User: Which surface of the target does this 77-residue minibinder cover? The target is a Relaxase/Mobilisation nuclease domain-containing protein from Pseudomonadota.

Target: MARSDRVRGIDPALFDRGWSRVSGSWQGLSRGAQMVRAARGYSPAIFKAISKGGCHTGAQLRAQLTYLTTKSTHILDSRGTHDGKKQLSEAEINRVARRFENQWNERYSPKLGHTSHLLMAFPVGTRGEEVRDITQAVCEKFFQGEGSQFDYIAAIHQDRAHPHAHIVLNRRSKDGEMW

Starting binder: MRVRTRDGDLSAVLEMTRRGDRLDYYVEASDEEVRRRARFSFPLDEGDDGSENVFVFFAEFVVRLNVRSGELRIFRN

Structure prediction before any mutation:
Amino acid sequence: MARSDRVRGIDPALFDRGWSRVSGSWQGLSRGAQMVRAARGYSPAIFKAISKGGCHTGAQLRAQLTYLTTKSTHILDSRGTHDGKKQLSEAEINRVARRFENQWNERYSPKLGHTSHLLMAFPVGTRGEEVRDITQAVCEKFFQGEGSQFDYIAAIHQDRAHPHAHIVLNRRSKDGEMW
Amino acid sequence: MRVRTRDGDLSAVLEMTRRGDRLDYYVEASDEEVRRRARFSFPLDEGDDGSENVFVFFAEFVVRLNVRSGELRIFRN
């Protein structure tokens, strides 16, 4: 089977395979009670790529991370290193950037860049901790599956009317697969 | 644009409307027992967009729109 050279957004097959694992935690409640709790306990979210958001160079990546991780209220890190932080320092940004760059294949010049900039947005009033938790669950489902593990950093922003999470995804996995 | 889909007992409607410099989404997802709705608004993206898919997550459903083809799909969460 050919490697996935999908240079476009999220692979629907990966989505279908991963999502079923998170649905079972409500057993023990009636179906009606589970649905009421789900409606009250989970905000809907929209997830999309940002046009032209991919970084082609380490300088672009550092600039993007600086913009995103110095205005955030929560950081998520696929390796866990920066989880629980509100923002990243310049030194931490440089370390993440080098971590990403070390996974790039310089023999390829991906049309959409070495990274993807993804957005999750939530309704007005969604709490930052809920944004963080839902973003984490989605990132783990899409990017940390059994077959491919992709490196990412996410920065939750609450400085606009709609809370949102910016995700910078390193498109080459540890196994050499491209997102 | 407004698109609809059904897959067994699952149904979804997604409406995407340009409002000035913003792109508004309305999404509805349901089965025989549950109906969920959501609205989102974004600044309009410009230039070539590398992403083909937009996903909307509910507790019970996931809705996927392919923005180039207009294909709408719905899945149980």

Advisor: It covers an exposed strand, target A45 to K48, and the largely nonpolar surface on either side. Binder F55 and F57 pair with that strand through backbone hydrogen bonds. All structures and outcomes here are computed, and none is measured. Each candidate is compared with its parent, the best design up to that point.

User: Would F40->W with N53->P be expected to raise or lower binding? Binder F40 rests on target P44, A45, I46, A121 and F122, while N53 only grazes target F47 and K48.

Advisor: Raise it greatly, by prediction, so this candidate becomes the parent. W40 exchanges target F122 for H162 and hydrogen-bonds to the A121 backbone, while P53 meets target W19. The binder shifts, and its E46 forms a salt bridge with target R160. The indole's hydrogen bond and a stiffer loop may both contribute, but their effects are not separated.

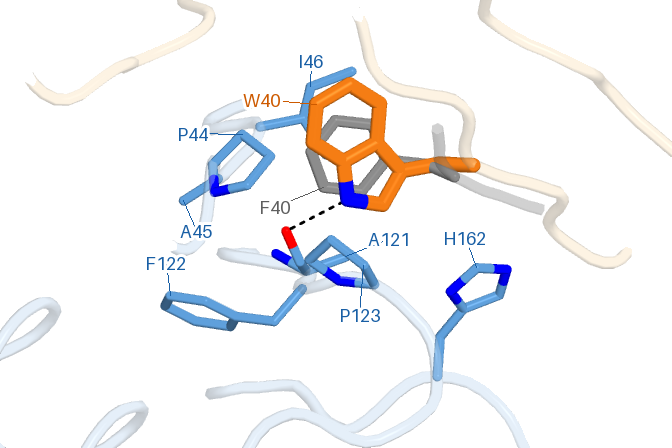
F40->W near target P44, I46, A121 and H162, with the old side chain gray, the new one orange and target residues blue. Only one of the repeated predictions is pictured each time, with dashes for its possible hydrogen bonds; only those that persist from model to model count as bonds in the text.

User: Good or bad for binding: W40->D, replacing the ring that spans target P44 to I46, A121 and H162?

Advisor: Very bad, the prediction says. D40 hydrogen-bonds to target H162, but the ring's packing and its bond to A121 vanish, and the binder moves. A small charged group probably suits this nonpolar patch poorly.

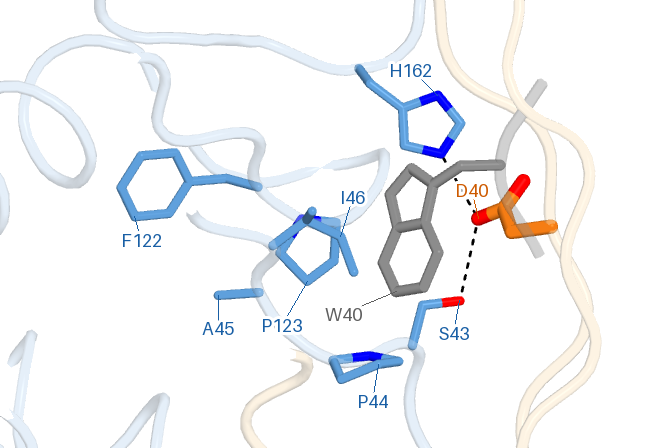
W40->D beside target P44, A45, I46 and H162.

User: Binder V62 touches target W26. Would V62->F help or hurt the interaction?

Advisor: It is predicted to hurt. F62 still touches W26, but binder F57 loses target V138 and binder D49 stops packing against target S51. The larger side chain may disturb the fit without finding a new partner.

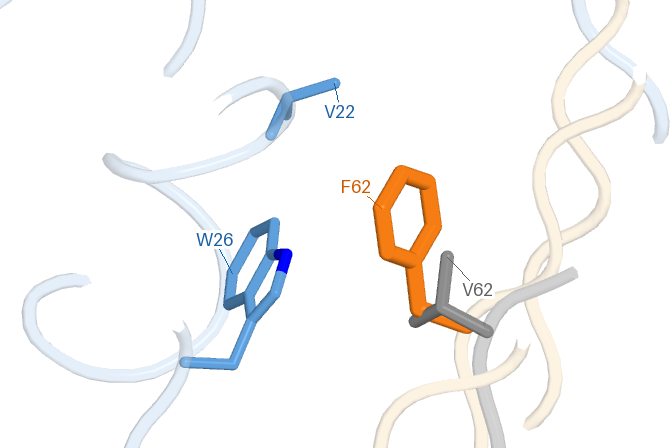
V62->F beside target V22 and W26.

User: Is Y25->V with W40->F an upgrade or a downgrade? Binder Y25 contacts target I46 and K48, and W40 covers the patch around target A121.

Advisor: A large predicted downgrade. V25 reaches only I46. F40 keeps target P44 to I46 and adds P123, but loses A121 and H162 as the binder shifts. Phenylalanine lacks the indole's hydrogen-bond donor and valine has less reach than tyrosine, so either change could be responsible.

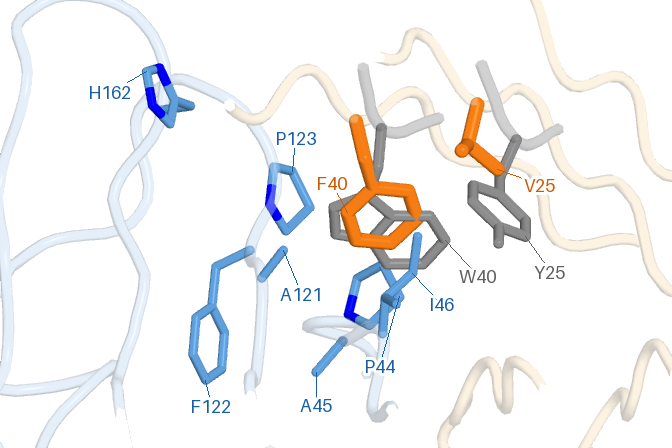
W40->F, made together with Y25->V, near target P44, I46, A121 and P123.

User: Would Y25->K alone, replacing the ring against target I46 and K48, raise or lower binding?

Advisor: Lower it sharply, as modelled. The binder has no reliable placement, so new contacts cannot be read. One possibility is that lysine gives up ring packing while bringing a like charge near target K48.

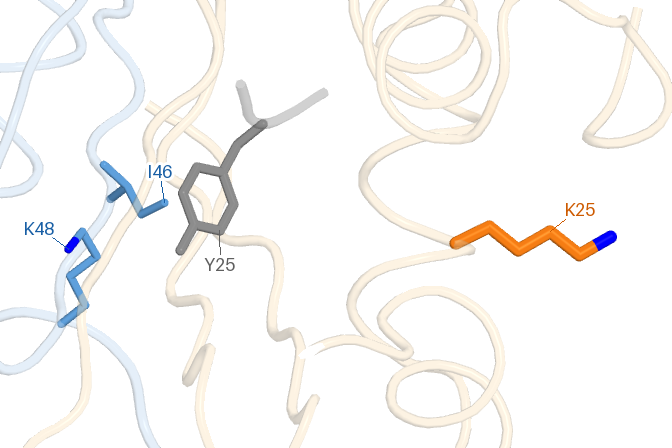
Y25->K laid onto the parent's pose, beside target I46 and K48.

User: Binder F55 lies against target W19, V22, F47 and F142. Is F55->L good or bad for binding?

Advisor: Bad, by a wide computed margin. L55 keeps W19 and the backbone bond to F47, but loses the other packing, and the pose changes. Leucine seems too small to fill this aromatic-lined space.

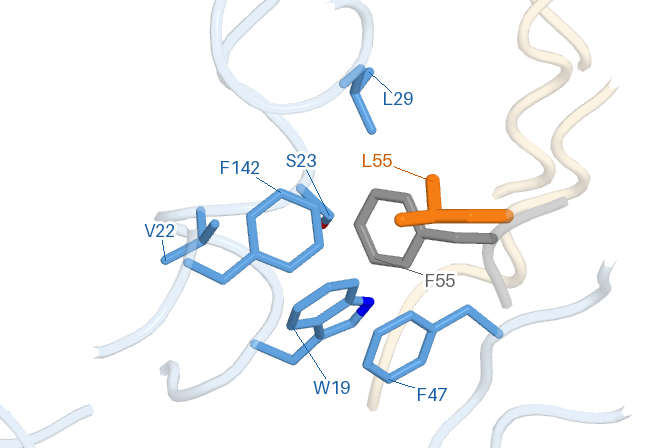
F55->L among target W19, V22, F47 and F142.

User: Would F57->M help or hurt? Binder F57 nestles among target W26, F47, M120, V138 and F142.

Advisor: Hurt, and heavily, in the prediction. M57 retains the backbone bond to target A45, but its side chain meets only V138, and the binder shifts. A flexible chain apparently cannot replace the broad ring, even with strand pairing preserved.

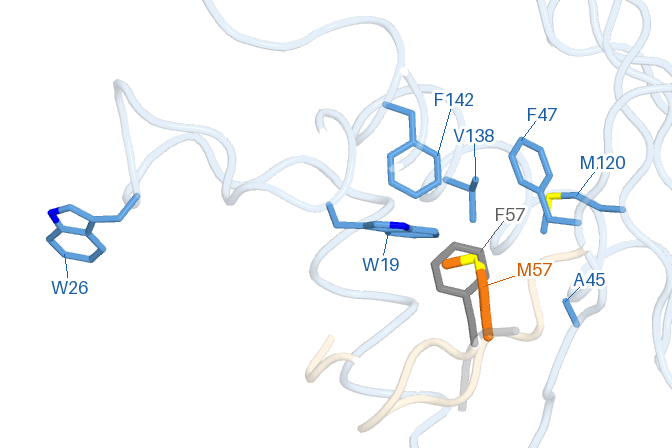
F57->M among target W26, F47, M120, V138 and F142.

User: Binder R36 leans on target Y42. Is R36->V an upgrade or a downgrade?

Advisor: A downgrade, as computed. V36 touches target P44 instead, and the binder resettles, trading contacts around target K48 and S51. Arginine's length may be what lets this strand position reach Y42.

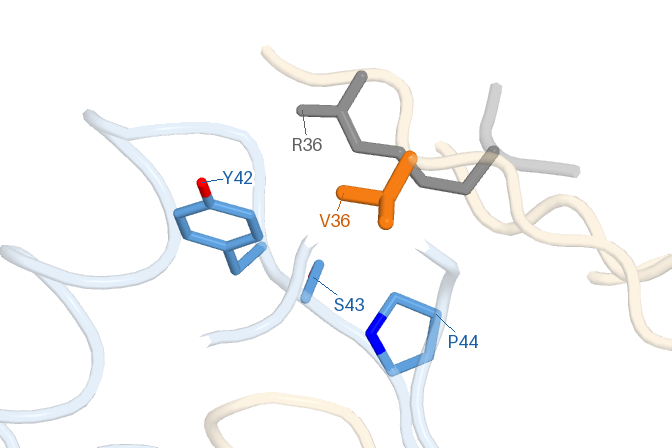
R36->V near target Y42, S43 and P44.

User: Would A59->P with F75->R raise or lower binding? Binder A59 just brushes target R37, and F75 contacts target W26.

Advisor: The pair is expected to lower it. P59 meets target R40 and Y42, while R75 touches target W19 and hydrogen-bonds to S23. The binder moves and loses contacts with target L119 and K48. Those losses may outweigh the gains, though neither change can be blamed alone.

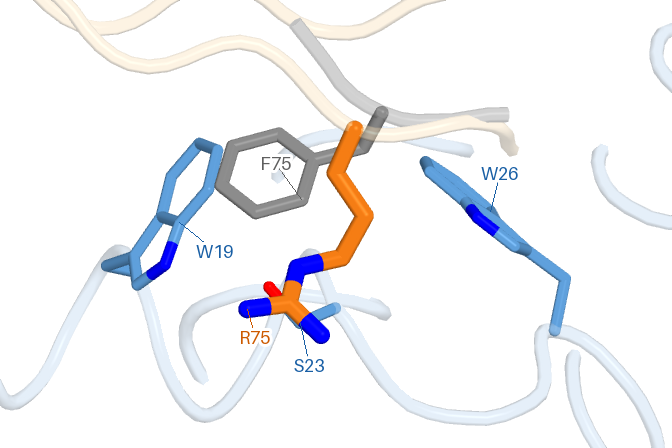
F75->R near target W19, S23 and W26.

User: Good or bad for binding: D49->S? This binder loop residue touches and hydrogen-bonds to target S51.

Advisor: Good, by prediction, and this candidate is the new parent. S49 hydrogen-bonds to target K48 and the A49 backbone. Binder D48 now pairs its backbone with target S51, although binder F75 leaves target W26. The small hydroxyl side chain plausibly lets the loop sit more snugly at the end of the target strand.

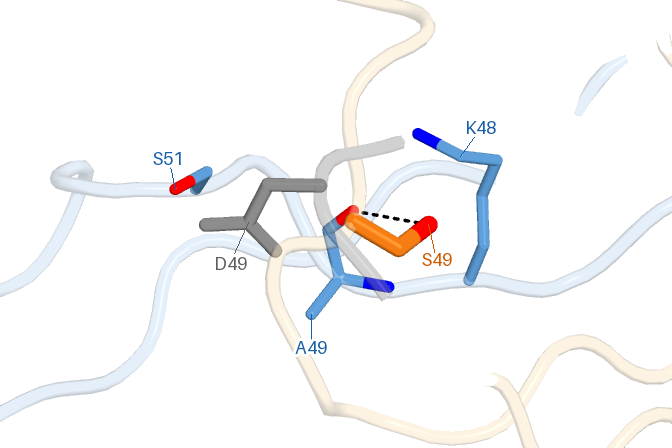
D49->S beside target K48, A49 and S51.

User: Binder V54 sits against target I46 and K48. Would V54->L help or hurt?

Advisor: Hurt, according to the prediction. L54 keeps both partners, but binder S49 loses its hydrogen bond to target K48. Leucine may crowd that lysine, and it generally favors strands less than valine does.

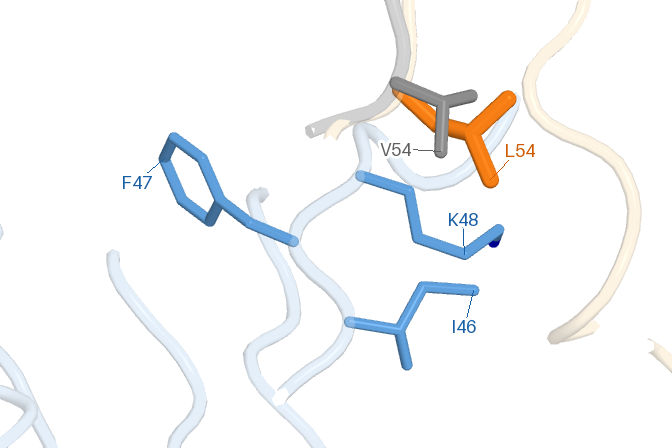
V54->L beside target I46, F47 and K48.

User: Is binder F42->Y an upgrade or a downgrade? Its ring contacts target I46, L119 and A121.

Advisor: A steep downgrade in predicted binding. No dependable pose emerges, so the cause is uncertain. The added hydroxyl may lack room or a polar partner in this nonpolar spot.

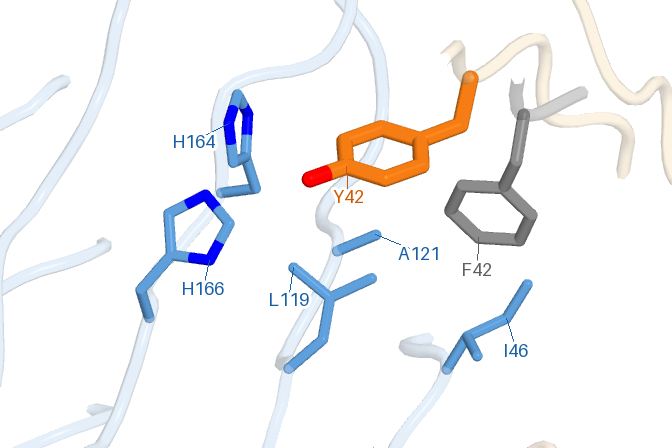
F42->Y near target I46, L119, A121 and H166.

User: Binder V56 touches target I46. Should V56->Y raise or lower binding?

Advisor: Lower it considerably, as computed. Y56 keeps I46 and adds target P44, but binder Y25 loses I46, and the loop loses hydrogen bonds to target K48 and S51. The bulky ring probably displaces its neighbors.

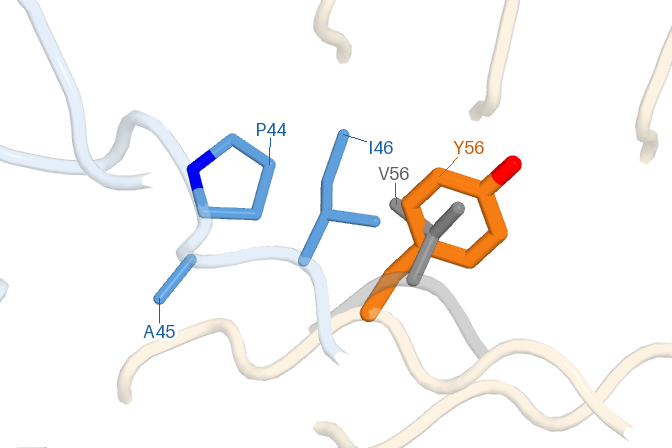
V56->Y beside target P44, A45 and I46.

User: Good or bad: F58->I, where a binder loop rests on target P44?

Advisor: Very bad for modelled binding. I58 still touches P44, yet the binder shifts, breaking the bond from its S49 to target K48 and parting its V62 from target W26. A flat ring against proline may seat the binder in a way a branched chain cannot.

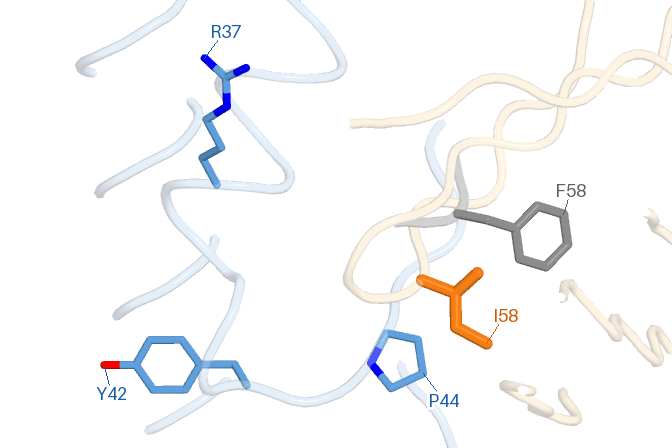
F58->I near target R37, Y42 and P44.

User: Would S49->D with A59->P help or hurt? Binder S49 bonds to target K48 and A49, and A59 now touches target Y42.

Advisor: The pair is predicted to hurt badly. P59 keeps Y42, but D49 merely rests against target S51, and binder G47 and D48 lose their backbone bonds to the target. Undoing the serine likely explains part of the drop, and proline may add to it.

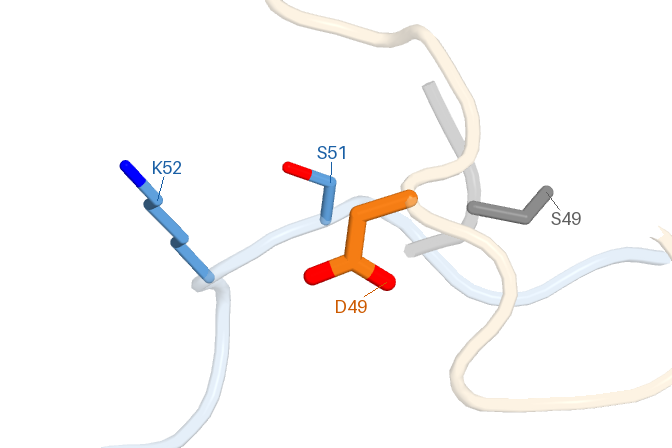
S49->D near target S51 and K52, with the parent laid onto the new pose.

User: Is F58->H with R73->Q an upgrade or a downgrade? Binder F58 covers target P44, while R73 has no consistent target partner.

Advisor: A major predicted downgrade, with no trustworthy placement of the binder. The smaller, more polar histidine may cover P44 poorly, but an effect of R73->Q cannot be excluded.

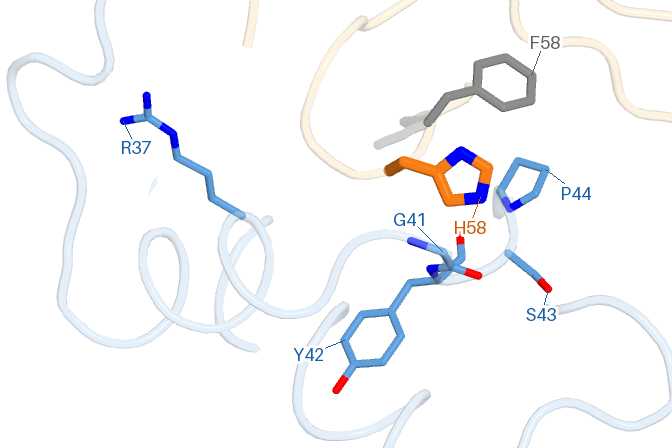
F58->H near target R37, Y42, S43 and P44.

User: Would F58->V alone, at that same contact with target P44, raise or lower binding?

Advisor: Lower it greatly, the prediction suggests. Again the pose is too uncertain to describe. Taken with the isoleucine result, this suggests that a nonpolar side chain is not enough here, and that phenylalanine's size and shape matter.

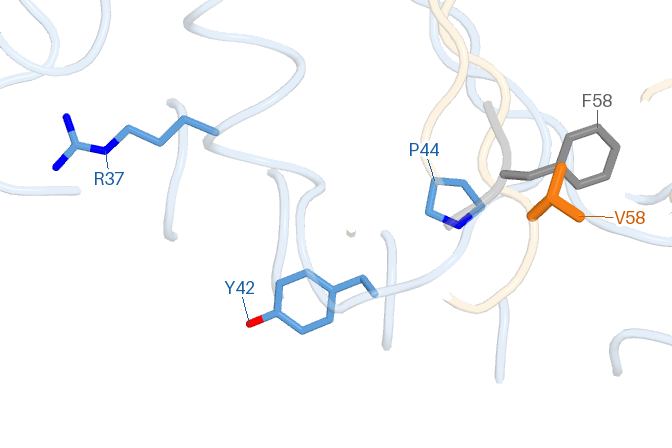
F58->V near target R37, Y42 and P44.

User: Binder P53 lies against target W19. Good or bad for binding: P53->I?

Advisor: Bad, with a large expected loss. I53 leaves W19 and only skims target F47 and K48. The binder shifts, and its D48 and S49 lose hydrogen bonds to target S51 and K48, respectively. Proline probably both shapes the loop and fits against the tryptophan ring.

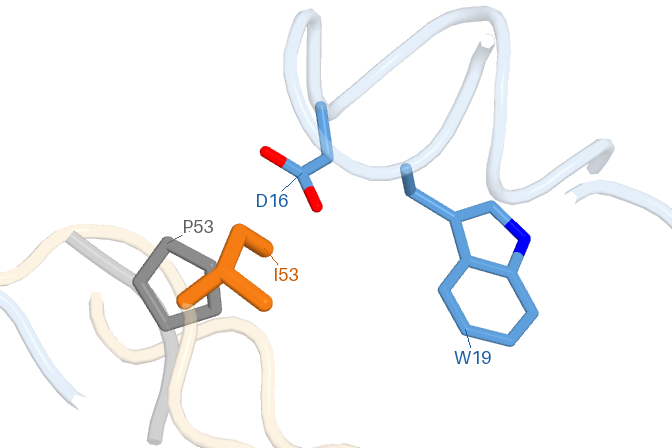
P53->I near target D16 and W19.

User: Which design comes out best overall?

Advisor: The candidate carrying F40->W, N53->P and D49->S. Its predicted binding is far better than the starting binder's, and its interface is modelled with confidence.

Final binder: MRVRTRDGDLSAVLEMTRRGDRLDYYVEASDEEVRRRARWSFPLDEGDSGSEPVFVFFAEFVVRLNVRSGELRIFRN

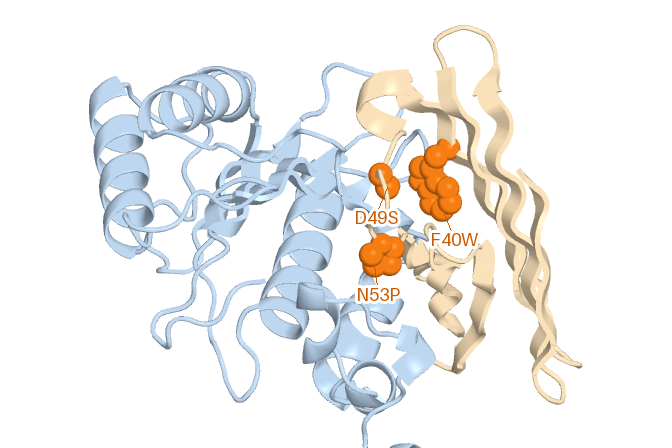
The whole final complex, with the target pale blue, the binder pale orange and the side chains that differ from the start as orange spheres.

User: What does this target want from a binder?

Advisor: The predictions favor a binder strand paired with target A45 and F47, with aromatic side chains on both sides of it. On one side, binder F55 and F57 fill the nonpolar space around target F47 and F142. On the other, binder Y25, W40 and F42 surround target I46, with W40 also bonding to the target A121 backbone, and binder F58 covers target P44.

They also favor compact valines at binder 54, 56 and 62, the long arginine at 36, a proline at 53 against target W19, and a serine at 49 that bonds to target K48 and A49.

They disfavor shrinking the interface rings, putting charge at binder 25 or 40, adding a hydroxyl at 42, and enlarging those valines. Proline at 59 appears only in losing pairs, so its own effect is unresolved. In these models, a new contact seldom pays when it disrupts the loop's hydrogen bonds along target K48 to S51.